The target is a DUF2812 domain-containing protein.

Target sequence: MNDIVFTLEFDDIYSNDRANKYLQKGWKLLHVGTKLVNSDEPADYETSYVVGANAEQYAEYQKEQEKIKSVEQDIEDWFDNN

Starting binder sequence: SKTRREREAELVAEIKRLIPQAIKLIAKSKGKKGEMYAAVSAMIKIVDENGGRKTYEKVIRDLEKLIKKIA

In silico complex, binder last:
């Protein structure tokens, strides 16, 4: 059995596209649903996708997230020095 | 009265409007164009990799800061 060790939820306007990105990488579709994202008036609902990763897929995700954090830091450093 | 989806769509539209404006200003600037182009490219990468209101708002602020600094 392939064990799921990490999950991501997407509930933004590109949630389907982002879920498809991970499905194409071999992640598993675990849930599709509707969730209340704002209880103020009027009620605000979005489609939510949950995808799951095995250990290898999670490790690759972590590497990508570290790269993104480094890129974010480079932008902040540029503004601080210029 | 705007939904979350409508607000996020507006934020993405604003990003798509600001990027060409920033690129045009960088092209006319006398500064370190390579670093400025690299910053814009990095902001595009962040939007492509991470969605959501907070991400889009941060990128808009950074683009506006860059445009103001060049102008």

All structures and binding effects described here are predicted rather than measured.

## Mutant 1

What do M43W, I46H and K69S do to the starting binder?

Result: The predicted effect is negative. In the parent, M43 rests against target I75 and F79, I46 against target V71 and E72, and K69 against target W78 and N82. The mutant cannot be placed reliably, and no single mutation can be blamed.

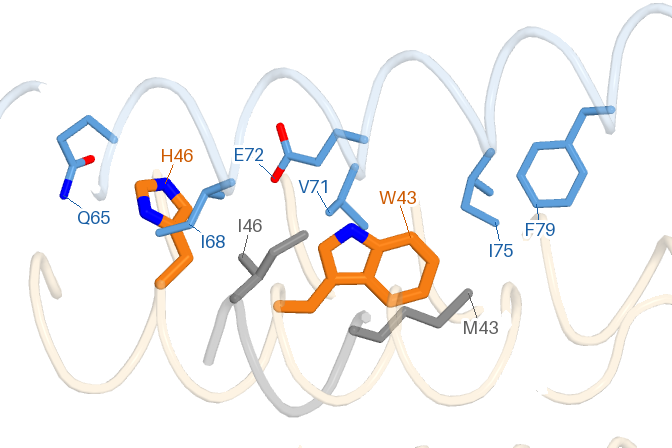
I46H and M43W near target V71, E72, I75 and F79, with old side chains gray, new ones orange and target residues blue. These views use one predicted model apiece and draw its polar contacts as dashes; the discussion ignores those that don't recur across predictions.

## Mutant 2

How does E8P in helix 1 fare?

Result: It is predicted to weaken binding. Binder E8 touches target D12 and I13 and hydrogen-bonds to the latter's backbone, whereas the mutant's binding mode is uncertain. Proline cannot make that bond and may distort the helix.

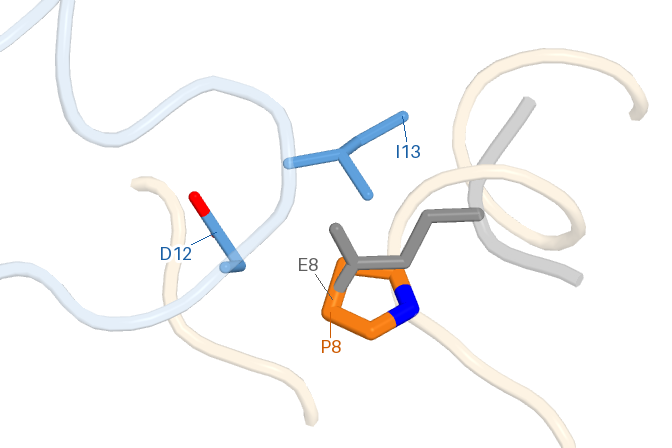
E8P beside target D12 and I13.

## Mutant 3

What follows from M36E, I46L and E49K in helix 2?

Result: Weaker binding is predicted, with no dependable pose. In the parent, M36 contacts target W78, I46 contacts target V71 and E72, and E49 forms a salt bridge with target K21. Adding charge beside the tryptophan or reversing it beside the lysine could hurt, but neither is tested alone.

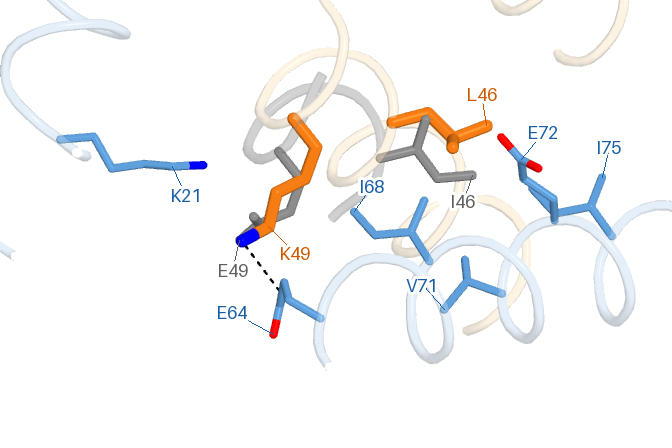
E49K and I46L near target K21, I68, V71 and E72.

## Mutant 4

Does R4M in helix 1 change binding?

Result: Its predicted effect is negative. Binder R4 forms a salt bridge with target D11, touches target V37 and shares a backbone hydrogen bond with target D44. The new contacts are unresolved, but losing the positive charge is a likely cause.

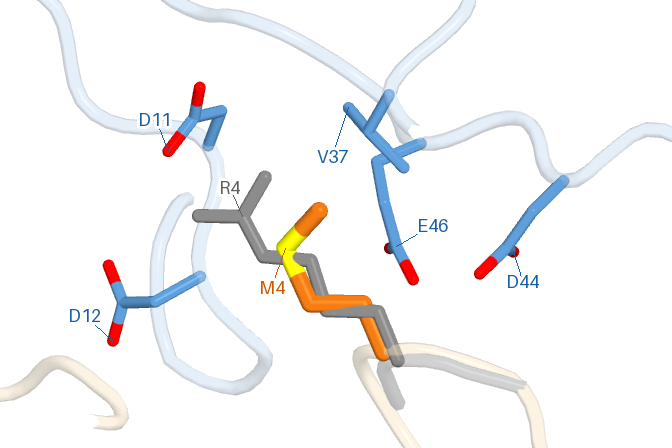
R4M laid onto the parent's pose, near target D11, V37 and D44.

## Mutant 5

What happens with E49W in helix 2?

Result: Predicted binding is about the same, so the parent stays. Tryptophan loses the salt bridge to target K21, keeps contact with target R18 and I68, and reaches target V71. Binder S1 and D48 gain hydrogen bonds to target E41 and R18, respectively. These gains may offset the loss.

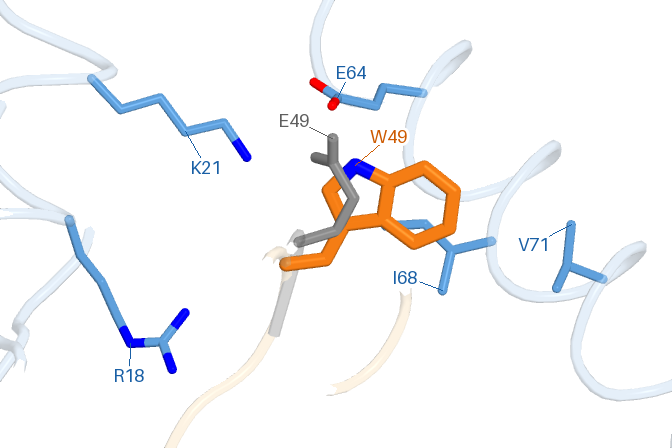
E49W among target R18, K21, I68 and V71.

## Mutant 6

How does the binder respond to N50R in helix 2?

Result: The predicted effect is positive, and this mutant becomes the parent. Asparagine only grazes the target, while arginine forms a salt bridge with target E72 and a backbone hydrogen bond with target R18. Its length and charge probably suit the target's acidic helix.

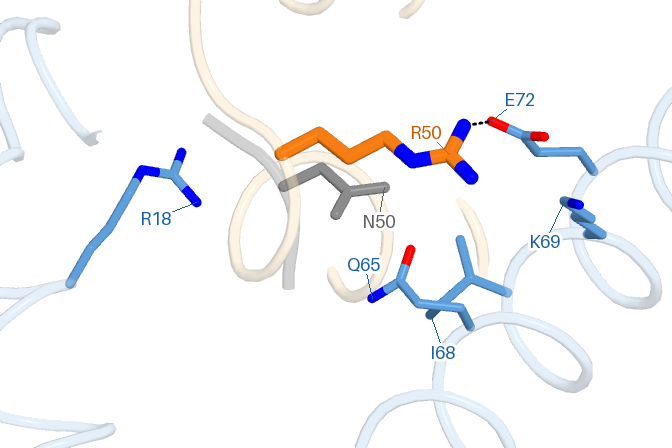
N50R near target R18, Q65, I68 and E72.

## Mutant 7

What does I46W do on its own?

Result: It is predicted to weaken binding greatly. Binder I46 sits against target V71 and E72, and with tryptophan no convincing complex emerges. The ring is probably too large for the space between the helices.

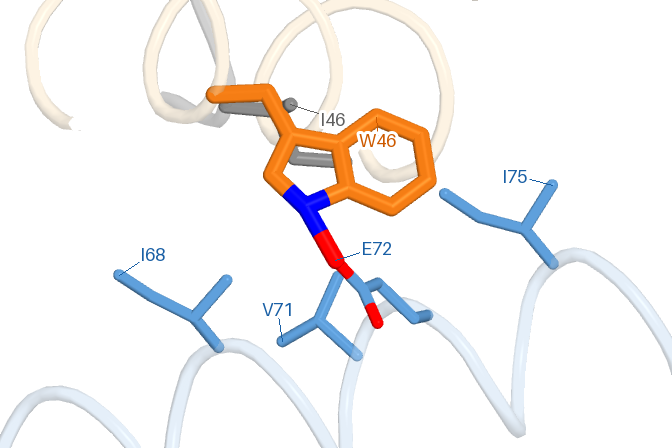
I46W facing target V71, E72 and I75.

## Mutant 8

How do A39Q, R50W and K58Y act together?

Result: The predicted effect is strongly negative, and the mutant's placement is unclear. In the parent, A39 hardly reaches target I75, while R50 and K58 pair with target E72 and E76. Removing both salt bridges may contribute, as may the added bulk.

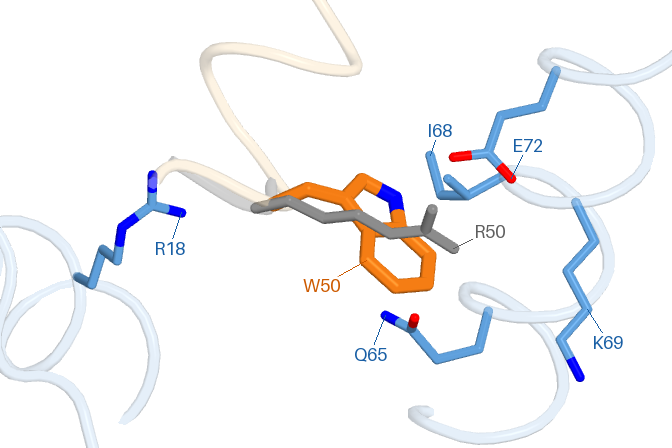
R50W laid onto the parent's pose, near target R18, Q65 and E72.

## Mutant 9

What comes of pairing R50E with D62T?

Result: Binding is predicted to weaken, without a trustworthy pose. R50E replaces the partner of target E72 with a like charge, which may repel it. Binder D62 lies against target F79 and near target E76, and the effect of replacing it cannot be separated out.

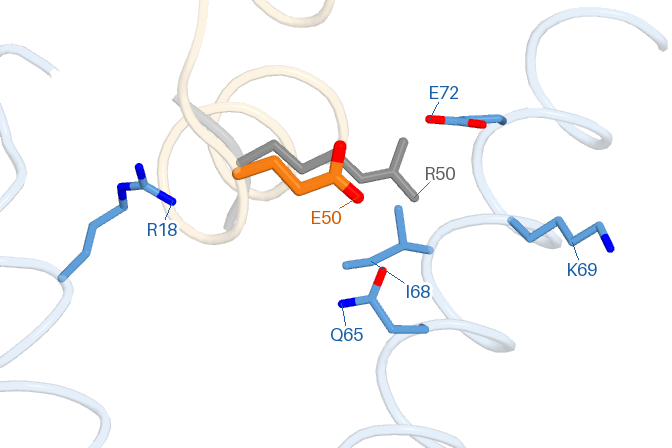
R50E near target R18 and E72.

## Mutant 10

What is the effect of K65T in helix 3?

Result: The predicted effect is roughly neutral, and the mutation is not kept. Threonine touches target F79 as lysine does, and binder K69 now meets that ring too. This contact apparently needs neither a long side chain nor a charge.

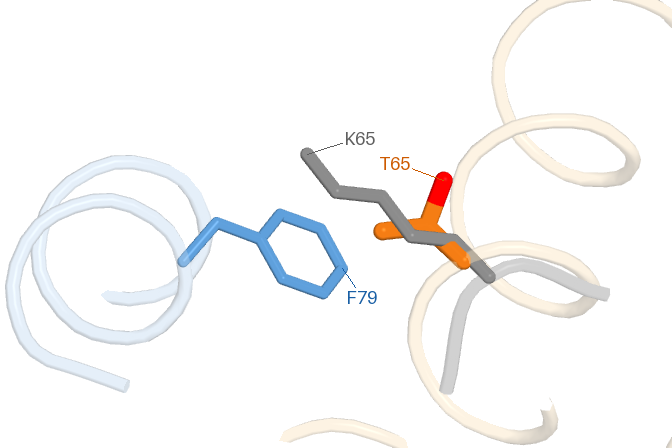
K65T beside target F79.

## Mutant 11

Where do E8T, Y56R and K65L lead?

Result: Much weaker binding is predicted. In the parent, E8 hydrogen-bonds to the backbone of target I13, Y56 hydrogen-bonds to target D12, and K65 touches target F79. Disturbing both bonds to that target loop could be costly, though no reliable structure confirms it.

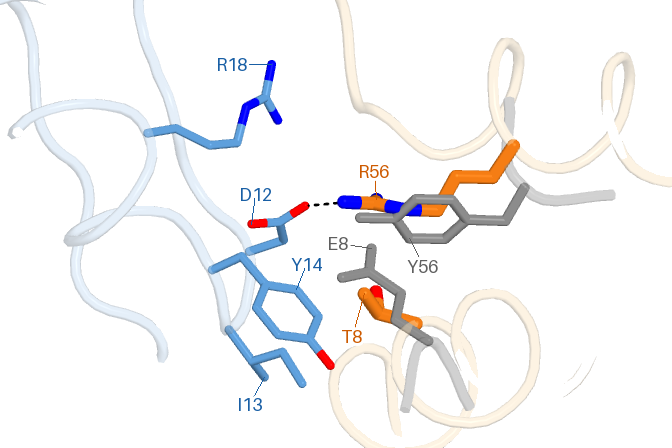
E8T and Y56R near target D12, I13 and Y14.

## Mutant 12

How does R4M fare in the parent carrying R50?

Result: The predicted effect is again negative, and the pose uncertain. Here binder R4 holds target D11 through both a salt bridge and a hydrogen bond to its backbone. Methionine's side chain supplies neither, which may explain the loss.

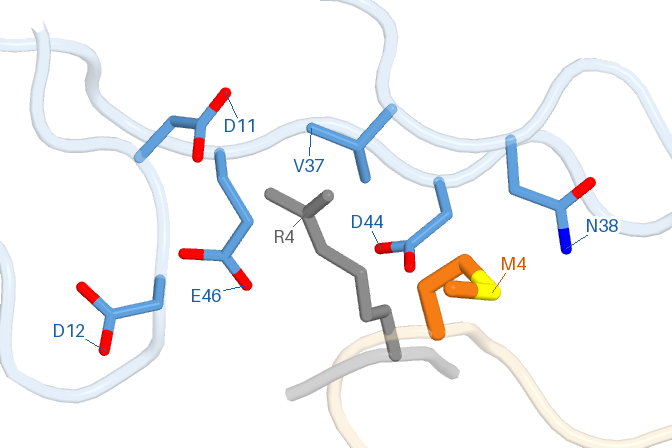
R4M near target D11, V37 and D44.

## Mutant 13

What do A42K in helix 2 and K69I in helix 3 do together?

Result: They are predicted to strengthen binding greatly, giving a new parent. Binder K42 keeps alanine's contact with target I75, reaches target V71 and forms a salt bridge with target D74. Binder I69 trades lysine's contacts with target W78 and N82 for target F79, and binder R50 gains contact with target I68. Charge pairing and nonpolar packing may both help, but their shares are unknown.

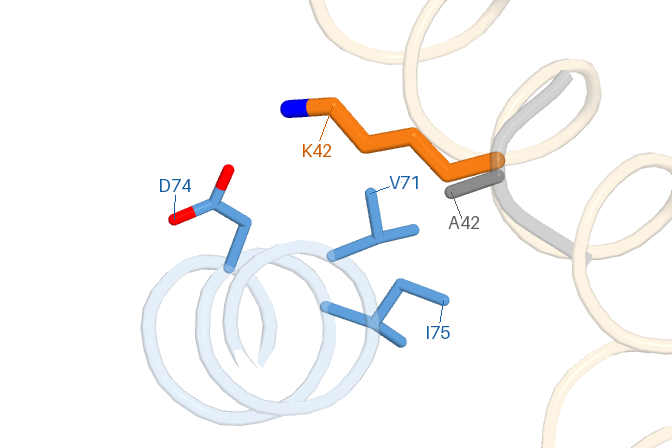
A42K against target V71, D74 and I75.

## Mutant 14

What happens with E8R, K42F and M43I?

Result: The predicted effect is strongly negative, with no clear bound arrangement. Phenylalanine cannot keep binder K42's salt bridge to target D74. Binder E8's hydrogen bond to target I13 and binder M43's packing against target I75 and F79 may also suffer.

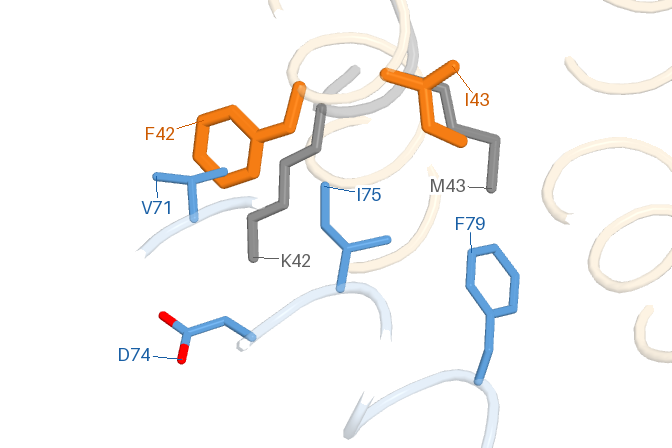
K42F and M43I near target D74, I75 and F79.

## Mutant 15

How do A39M, K45L and V47A in helix 2 fare?

Result: Binding is predicted to strengthen, and all three carry forward. Where alanine only brushes target I75, binder M39 lies against target I75, W78 and F79. Binder L45 keeps contact with target V71 but gives up a salt bridge to target E64, and binder E35 stops packing against target W78. Binder position 47 has no lasting contact either way. Better coverage of the hydrophobic patch is a plausible reason, though A39M is not tested alone.

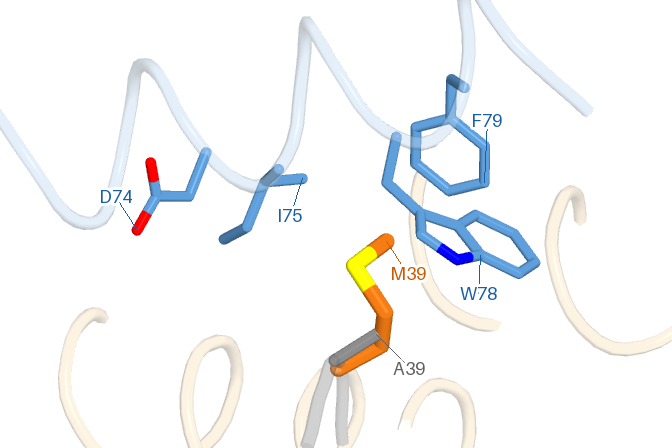
A39M beside target I75, W78 and F79.

## Mutant 16

What follows from A9I with K58Y?

Result: Predicted binding changes little, so the parent remains. Binder I9 packs against target I13, which alanine scarcely reaches, while K58Y removes the salt bridge to target E76. The effects may cancel, or both may be small.

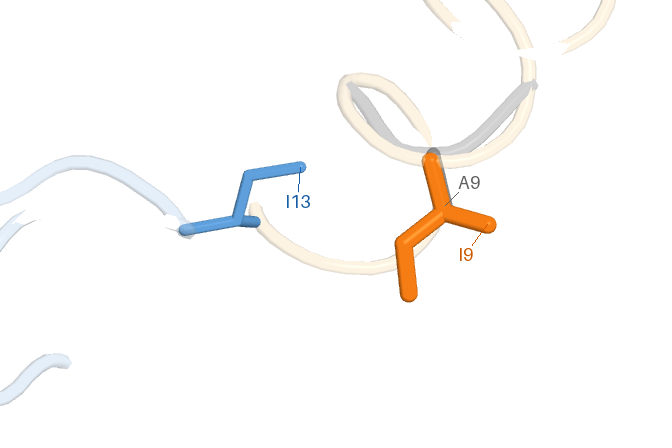
A9I beside target I13.

## Mutant 17

Do M43L and I46V alter binding?

Result: The predicted effect is about neutral, and neither is kept. Binder L43 retains target I75 but loses target F79, while binder V46 retains target E72 but loses target V71. The reduced contacts do not explain the unchanged outcome.

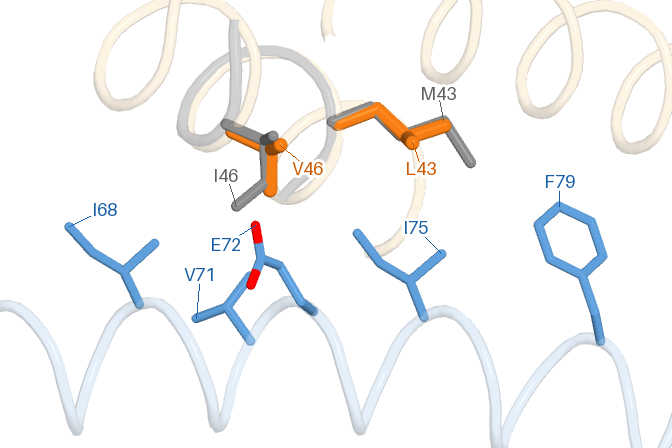
I46V and M43L near target V71, E72, I75 and F79.

## What the target wants

The best design is mutant 15, which carries A39M, A42K, K45L, V47A, N50R and K69I. It is predicted to bind far better than the start, with a confidently modelled interface.

Final binder sequence: SKTRREREAELVAEIKRLIPQAIKLIAKSKGKKGEMYAMVSKMILIADERGGRKTYEKVIRDLEKLIKIIA

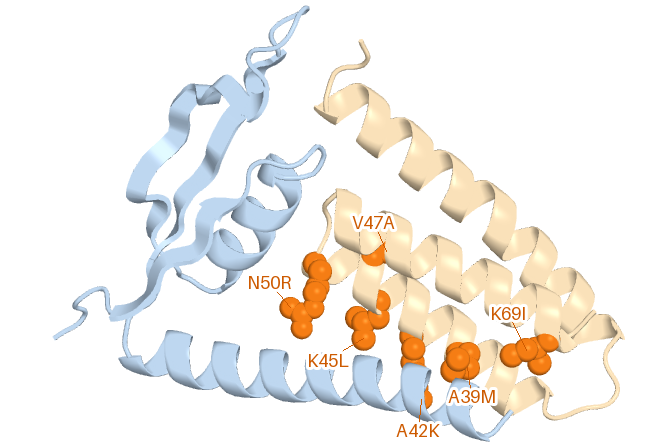
The final complex, with the target pale blue, the binder pale orange and side chains that differ from the start as orange spheres.

The predictions favor long, positive side chains at binder positions 42 and 50, facing target D74 and E72, although only the gain from R50 is isolated. They also favor nonpolar side chains at binder positions 36, 39, 43, 45, 46, 66 and 69, covering target V71, I75, W78 and F79. On binder helix 1, they favor keeping R4 to pair with target D11 and E8 to hydrogen-bond to the backbone of target I13.

Binder position 49 tolerates tryptophan, 65 tolerates threonine, and 43 and 46 accept leucine and valine together. The predictions disfavor a bulky ring at 46, proline at 8 and methionine at 4, along with the tested combinations that remove the positive charge at 42 or 50.